User: The target is an ABM domain-containing protein: MAVIVTVEMPGGTQEQYEETIRLLEAADWFPVEGFLAHAAGPDGTGGWRVVDFWESEDAFLAFVEKARPIFEQAGVRTILPSVQQAVNVMLK

The starting minibinder is: MSENEEEFIYLRLYLKDKNGNVVKILVIPLPPLTEEEIEELVEKVKERYGVDDIEVKIGKVVIR

Structure prediction before any mutation:
């Protein structure tokens, strides 16, 4: 079942996010199966927010475990992912 | 050749309002936690999201 995953990162910075993206795009295992779409920006409180769409919750969780060394290298310490059913995902 | 699959645990938090309705579900990809550490996390999450109660479940994800 497809999911909307909203990730709150208290204290997360744009610099940490951009480094995370750079490292992910350099990894030979990225992108992974089940990834659909990603958007990110400041959350208005001094933290960072990501909204993802995945084909399944398990695909998201597997990605996070695989990406854990990259998150650590970029200084990303706290993520609070919330999940909800994606009844529909429409991409241009 | 290795047939090893790695299992990782995560916490599944059901955030509930005063009527017991689930208003948000968090999936926390964390290493094993003590009961005390889980209680500290739960209280922090309650404060952050302004909810009355949290039901905690342990889940597993398998990576090949």
């Amino acid at each position: 079942m497809a999911v909307i995953v909203t990730v709150e990162m208290p204290g997360g910075t744009q610099e940490q996010y951009e480094e995370t993206i750079r490292l992910l795009e350099a990894a030979d295992w990225f992108p992974v199966e089940g990834f659909l779409a990603h958007a990110a920006g400041p959350d208005g409180t001094g933290g960072w927010r990501v909204v993802d769409f995945w084909e399944s919750e398990d695909a998201f969780l597997a990605f996070v475990e695989k990406a854990r060394p990259i998150f650590e290298q970029a200084g990303v310490r706290t993520i609070l992912p919330s999940v909800q059913q994606a009844v529909n995902v429409m991409l241009k | 050749m290795s047939e090893n699959e790695e299992e990782f645990i995560y916490l599944r938090l059901y955030l509930k309002d005063k009527n017991g309705n689930v208003v948000k579900i968090l999936v926390i990809p964390l290493p094993p936690l003590t009961e005390e550490e889980i209680e500290e996390l739960v209280e922090k999450v309650k404060e952050r999201y302004g909810v009355d109660d949290i039901e905690v479940k342990i889940g597993k994800v398998v990576i090949r």

Advisor: All structures and effects on binding here are computed predictions, not measurements.

User: What does p.Lys44Phe/p.Arg48Tyr do in the binder's helix?

Advisor: Lys44 has no steady partner, while Arg48 forms a salt bridge with target Glu8 and rests on Leu80. The design comes out about level in the prediction. Both new rings reach target Pro10, and Tyr48 also covers Glu8 and Leu80, so packing may offset the lost charge pair. The start remains the working design.

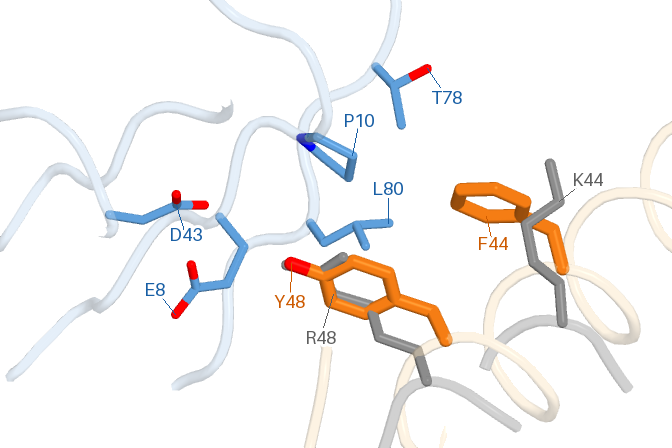
The p.Lys44Phe/p.Arg48Tyr swaps, with old side chains gray, new ones orange and target residues, including Glu8, Pro10 and Leu80, blue. Dashes in these pictures mark polar contacts in a single prediction; a bond that most other predictions lack is treated as absent in the text.

User: And p.Phe8Tyr/p.Pro31Ala/p.Arg48Lys?

Advisor: Besides Arg48, this replaces first-strand Phe8, which lies against target Glu65, and loop residue Pro31, which grazes target Arg68. It is computed to be unfavorable. The binder has no reliable placement, so contacts cannot explain why.

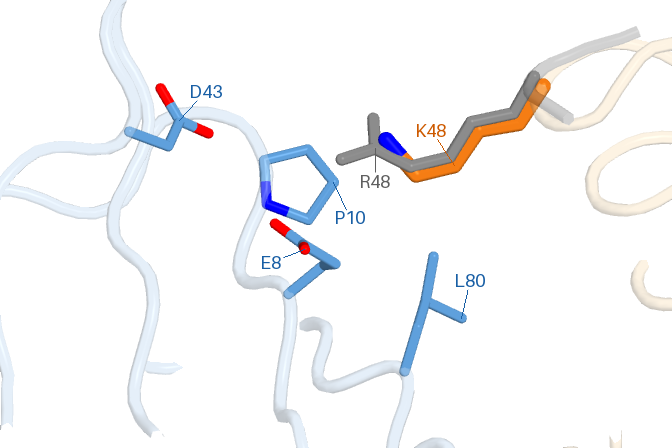
The p.Arg48Lys swap near target Glu8, Pro10 and Leu80.

User: What about p.Lys24Ser/p.Leu26Ile/p.Pro29Ile?

Advisor: Second-strand Lys24 and Leu26 touch target Ser82. Loop residue Pro29 meets target Val64, Ile79 and Pro81, and its backbone hydrogen-bonds to Arg68. The design comes out far behind in the prediction, with no dependable pose. Losing proline's rigidity may contribute.

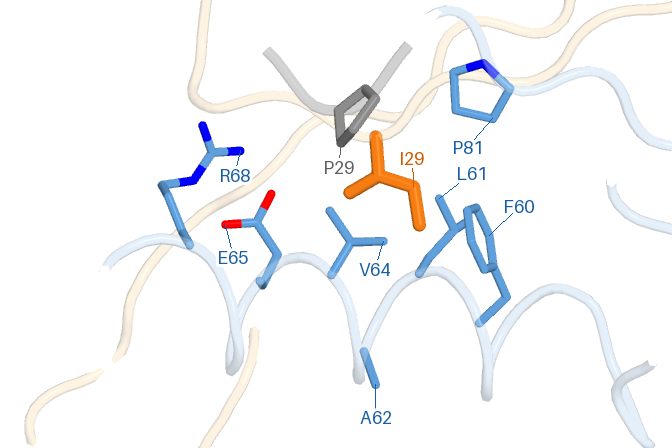
The p.Pro29Ile swap, overlaid on the earlier pose, near target Val64, Arg68 and Pro81.

User: How does p.Phe8Arg/p.Ile63Met fare?

Advisor: Phe8 touches target Glu65, and third-strand Ile63 touches target Ala62 and Glu65. The pair is computed to be unfavorable. Both replacements reach Glu65, but Arg8 forms no salt bridge. Target Ala62 loses binder positions 61 and 63, and target Val83 loses its packing with binder Ile25, suggesting a looser fit.

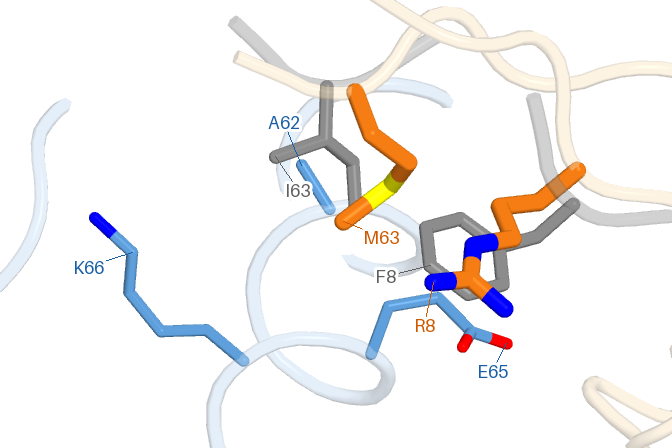
The p.Phe8Arg/p.Ile63Met swaps beside target Ala62 and Glu65.

User: And p.Arg12Met/p.Ile25Leu?

Advisor: First-strand Arg12 makes a salt bridge with target Glu57. Second-strand Ile25 holds target Val83 through packing and a backbone hydrogen bond. This falls far behind in the prediction, and its placement is uncertain. Lost charge pairing, or leucine's weaker preference for strands, could be responsible.

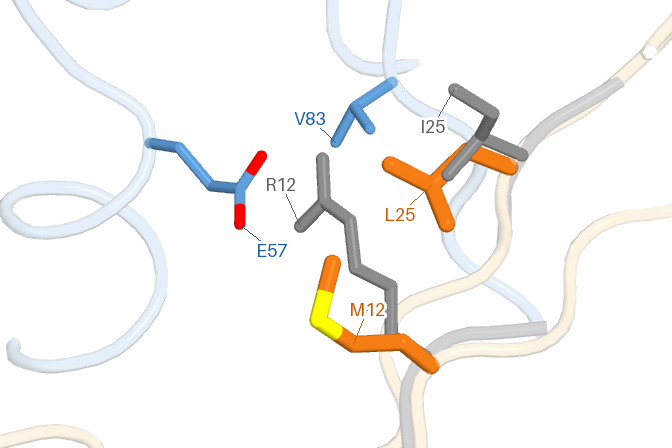
The p.Arg12Met/p.Ile25Leu swaps, overlaid on the earlier pose, with target Glu57 and Val83.

User: What happens with p.Leu26Ile/p.Pro29Phe?

Advisor: Leu26 touches target Ser82, and Pro29 sits among target Val64, Ile79 and Pro81. The design comes out behind in the prediction. Ile26 adds target Leu80 and Pro81, and Phe29 adds target Phe71. However, the backbone bond to target Arg68 disappears, as does some packing on Val83 and Ala62, so the gains may shift the binder elsewhere.

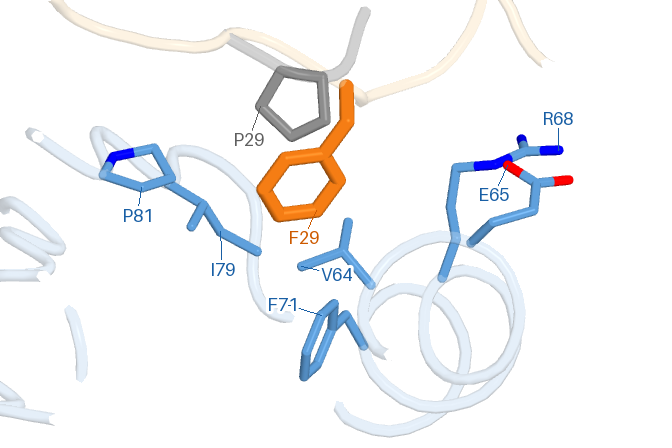
The p.Pro29Phe swap among target Val64, Phe71, Ile79 and Pro81.

User: And p.Arg12Asp/p.Ile25Ala/p.Arg48Ala?

Advisor: The arginines pair with target Glu57 and Glu8, and Ile25 covers target Val83. The change is computed to be strongly unfavorable, leaving no trustworthy pose. Aspartate may repel Glu57, while the alanines offer little surface for packing.

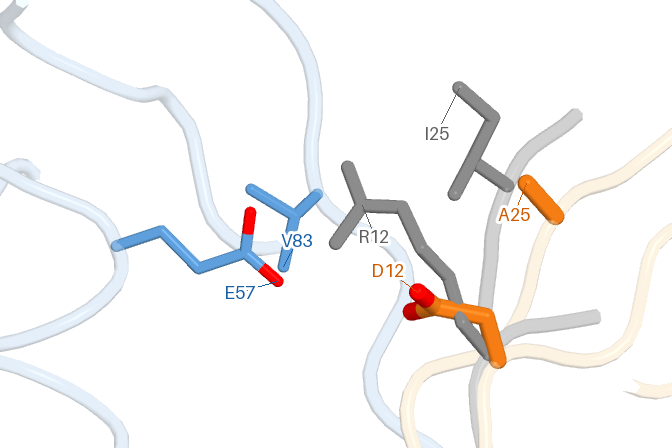
The p.Arg12Asp/p.Ile25Ala swaps near target Glu57 and Val83.

User: What of p.Phe8Leu/p.Ile25Thr/p.Arg48Tyr?

Advisor: Their respective target partners are Glu65, Val83, and Glu8 with Leu80. In the prediction, this comes out behind. Leu8 adds target Leu61, Thr25 keeps both Val83 contacts, and Tyr48 adds target Pro10. Binder Pro29 trades target Pro81 for Leu61, and binder Val61 leaves target Ala62, which may reflect poorer seating.

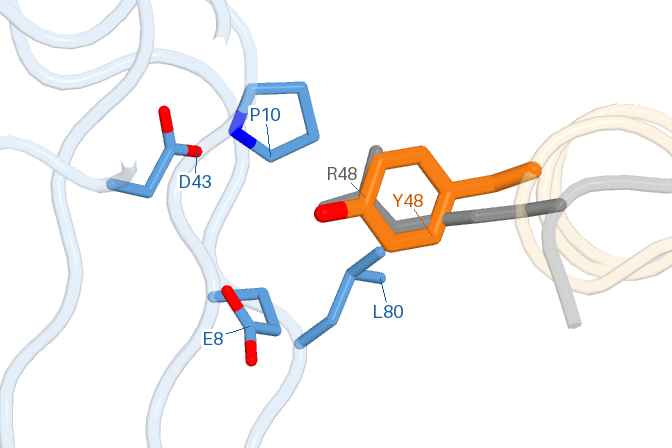
The p.Arg48Tyr swap beside target Glu8, Pro10 and Leu80.

User: And p.Phe8Tyr/p.Pro29Gly?

Advisor: Phe8 leans on target Glu65, and Pro29 on target Val64, Ile79 and Pro81. The pair is computed to be very unfavorable. No clear pose emerges, but glycine plausibly loosens the loop and removes its packing.

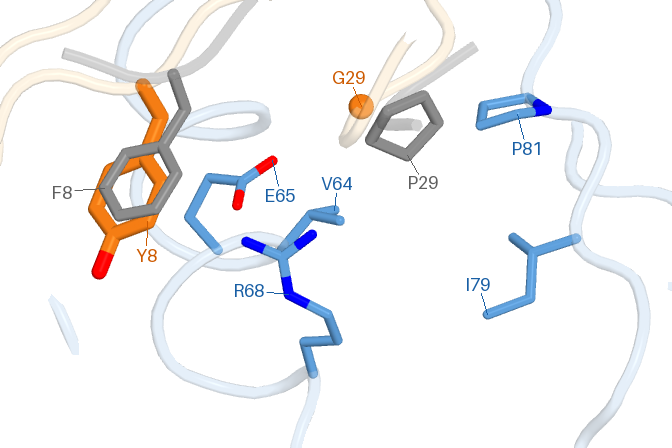
The p.Phe8Tyr/p.Pro29Gly swaps near target Val64, Glu65 and Pro81.

User: How about p.Ile25Val/p.Arg48Glu?

Advisor: Ile25 rests on target Val83, and Arg48 pairs with target Glu8. The design lands behind in the prediction, without a settled placement. Valine offers less bulk, and glutamate might repel Glu8.

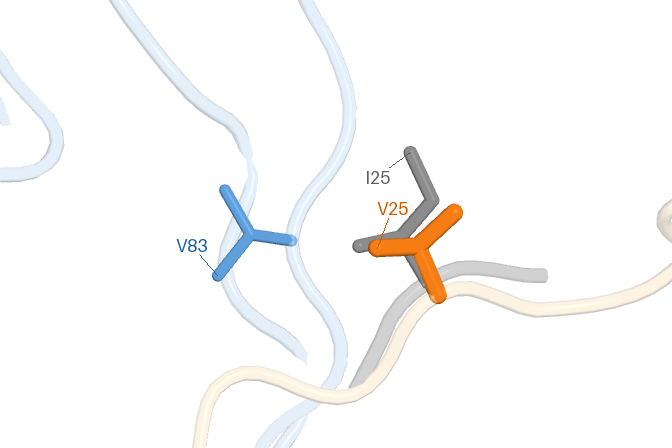
The p.Ile25Val swap beside target Val83.

User: And p.Leu30Phe/p.Arg48Tyr?

Advisor: Loop residue Leu30 only brushes target Arg68, while Arg48 meets target Glu8 and Leu80. This comes out far ahead in the prediction and becomes the working design. Phe30 nestles against target Val64, Glu65, Arg68 and Phe71, and Tyr48 spans target Glu8, Pro10 and Leu80. Both rings probably bury nonpolar surface, including the carbon stems of charged side chains. Earlier Tyr48 designs bring no gain, which points toward Phe30, though neither swap appears alone.

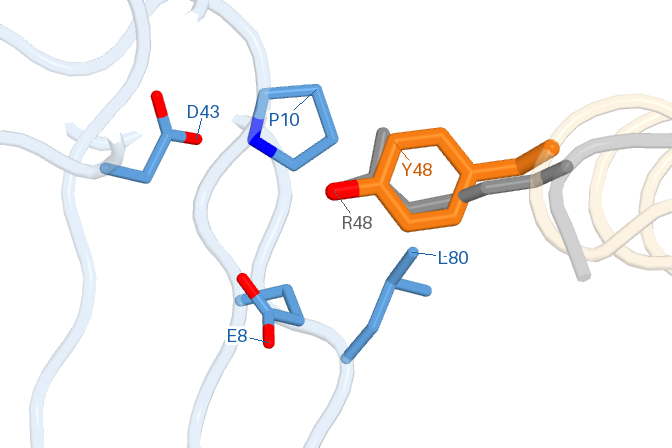
The p.Arg48Tyr swap with target Glu8, Pro10 and Leu80.

User: What does p.Arg12His/p.Lys24Arg/p.Phe30Met do?

Advisor: Arg12 pairs with target Glu57, Lys24 touches target Ser82, and Phe30 covers the target helix from Val64 to Phe71. The result is computed to be strongly unfavorable. Arg24 keeps Ser82, but His12 makes only a hydrogen bond to Glu57, and Met30 merely skims target Glu65 and Arg68. Binder Tyr10 also loses its bond to Glu57. Weakening several anchors together is a likely cause.

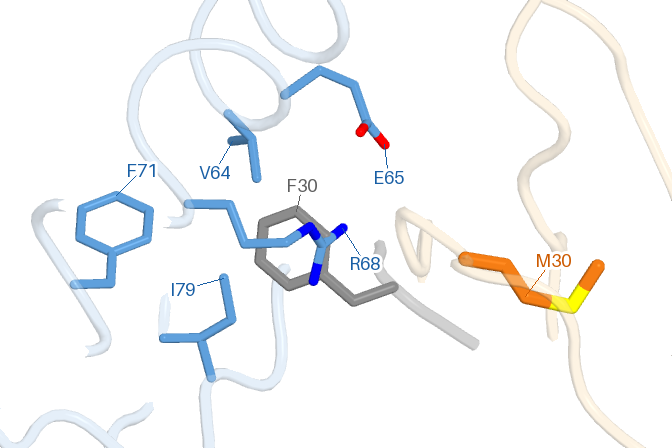
The p.Phe30Met swap near target Val64, Glu65, Arg68 and Phe71.

User: And p.Phe8Asn/p.Ile25Tyr/p.Phe30Met?

Advisor: Phe8 contacts target Glu65, Ile25 target Val83, and Phe30 the helical patch. The prediction puts this far behind. Tyr25 gains a hydrogen bond to target Glu57 as binder Tyr10 loses its own. Asn8 hardly reaches Glu65, and Met30 touches target Arg68, Phe71 and Ile79 but leaves Val64 and Glu65. Binder Val61 also leaves target Asp58 and Leu61, so reduced helix coverage may explain the drop.

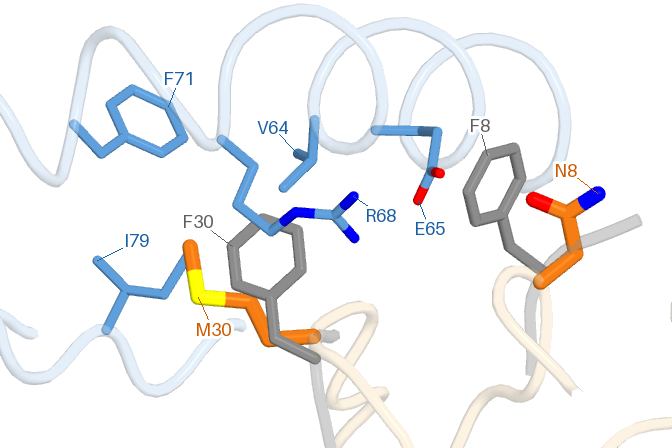
The p.Phe8Asn/p.Phe30Met swaps beside target Glu65, Arg68, Phe71 and Ile79.

User: What about p.Glu6Lys/p.Lys44Phe/p.Tyr49Phe?

Advisor: First-strand Glu6 and helical Lys44 lack steady partners, and helical Tyr49 just grazes target Glu8 and Leu80. The combination is computed to be favorable and becomes the working design. Phe44 reaches target Pro10, Phe49 settles onto Glu8 and Leu80, and Lys6 has no lasting contact. A broader aromatic face around binder Tyr48 may help, although the three effects cannot be separated.

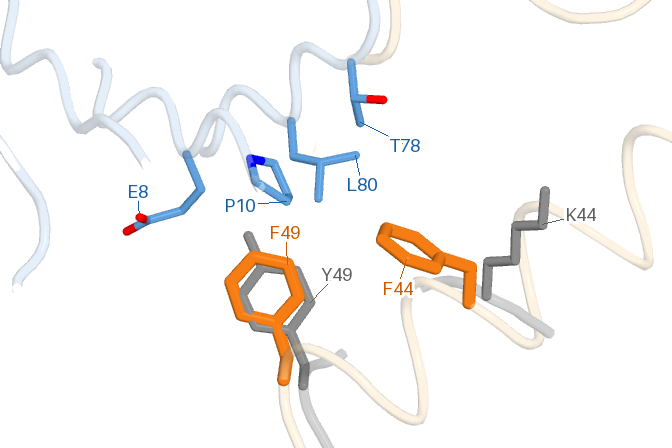
The p.Lys44Phe/p.Tyr49Phe swaps near target Glu8, Pro10 and Leu80.

User: And p.Ile28Leu/p.Phe30Val?

Advisor: Second-strand Ile28 touches target Leu80, while Phe30 covers the helical patch. This comes out far behind in the prediction. Leu28 adds target Pro81, but binder Pro29 loses it, and Val30 scarcely meets target Glu65 and Arg68. Valine is probably too short to replace the ring.

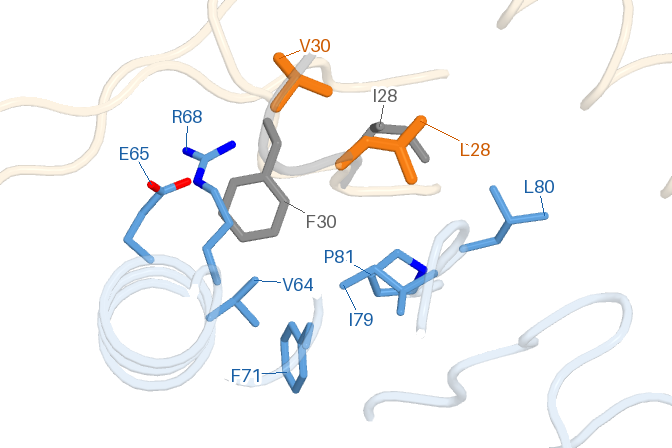
The p.Ile28Leu/p.Phe30Val swaps with target Glu65, Arg68, Leu80 and Pro81.

User: How does p.Phe8Tyr/p.Phe30Leu/p.Phe49Tyr fare?

Advisor: Phe8 meets target Glu65, Phe30 the helical patch, and Phe49 target Glu8 and Leu80. The design is computed to be very unfavorable. Tyr8 keeps its partner, but Leu30 and Tyr49 return to their original glancing contacts, and binder Val27 leaves target Phe60. Thinner packing on both patches is the likely reason.

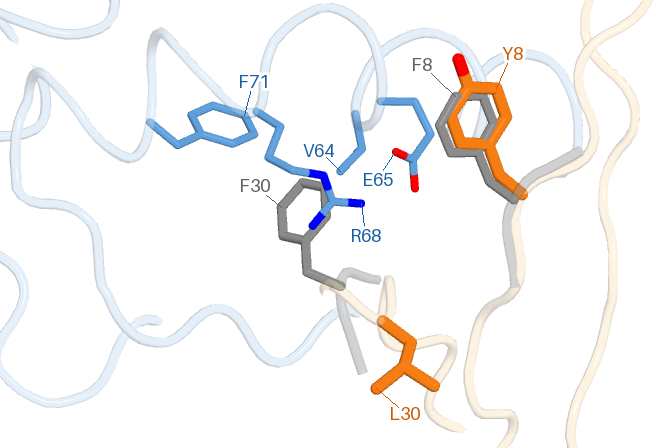
The p.Phe8Tyr/p.Phe30Leu swaps near target Val64, Glu65, Arg68 and Phe71.

User: And p.Val27Leu/p.Pro29Glu/p.Ile63Arg?

Advisor: Second-strand Val27 touches target Phe60, Leu61 and Val83 and bonds to Pro81's backbone. Pro29 meets target Val64 and Pro81, and Ile63 target Ala62 and Glu65. This ends far behind in the prediction, with no reliable pose. Crowding at position 27, or new charges against nonpolar surface, could contribute.

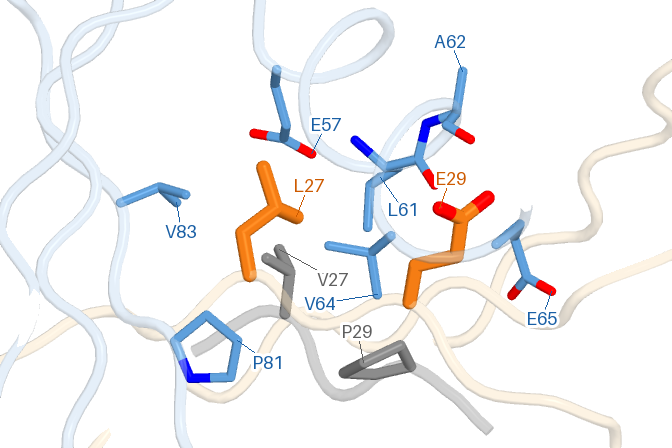
The p.Val27Leu/p.Pro29Glu swaps, overlaid on the earlier pose, near target Leu61, Val64, Pro81 and Val83.

User: Which design is best overall?

Advisor: The working design, carrying p.Glu6Lys/p.Leu30Phe/p.Lys44Phe/p.Arg48Tyr/p.Tyr49Phe, comes out far ahead of the start in the prediction, with a confidently modelled interface. Its sequence is: MSENEKEFIYLRLYLKDKNGNVVKILVIPFPPLTEEEIEELVEFVKEYFGVDDIEVKIGKVVIR

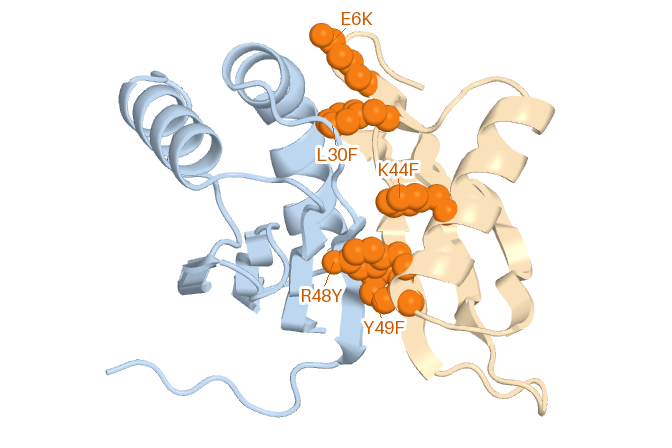
The whole complex, with the target pale blue, the binder pale orange and side chains that differ from the start as orange spheres.

User: What does this target want from a binder?

Advisor: The predictions favor a strand whose backbone pairs with target Pro81 and Val83, using branched, nonpolar Ile25 and Val27. In the following loop, they favor rigid Pro29 and aromatic Phe30 against the target helix. On the binder's helix, they favor aromatic Phe44, Tyr48 and Phe49 over target Glu8, Pro10 and Leu80, where the original salt bridge seems dispensable. Binder Arg12 supplies a positive partner for target Glu57, while binder Phe8, Tyr10, Val61 and Ile63 add packing along the target helix.

Because the swaps come in groups, the cautions are inferences: avoid replacing binder Pro29 or Ile25, putting a nonaromatic residue at 30, removing the positive charge at 12, or placing acids opposite the target's glutamates.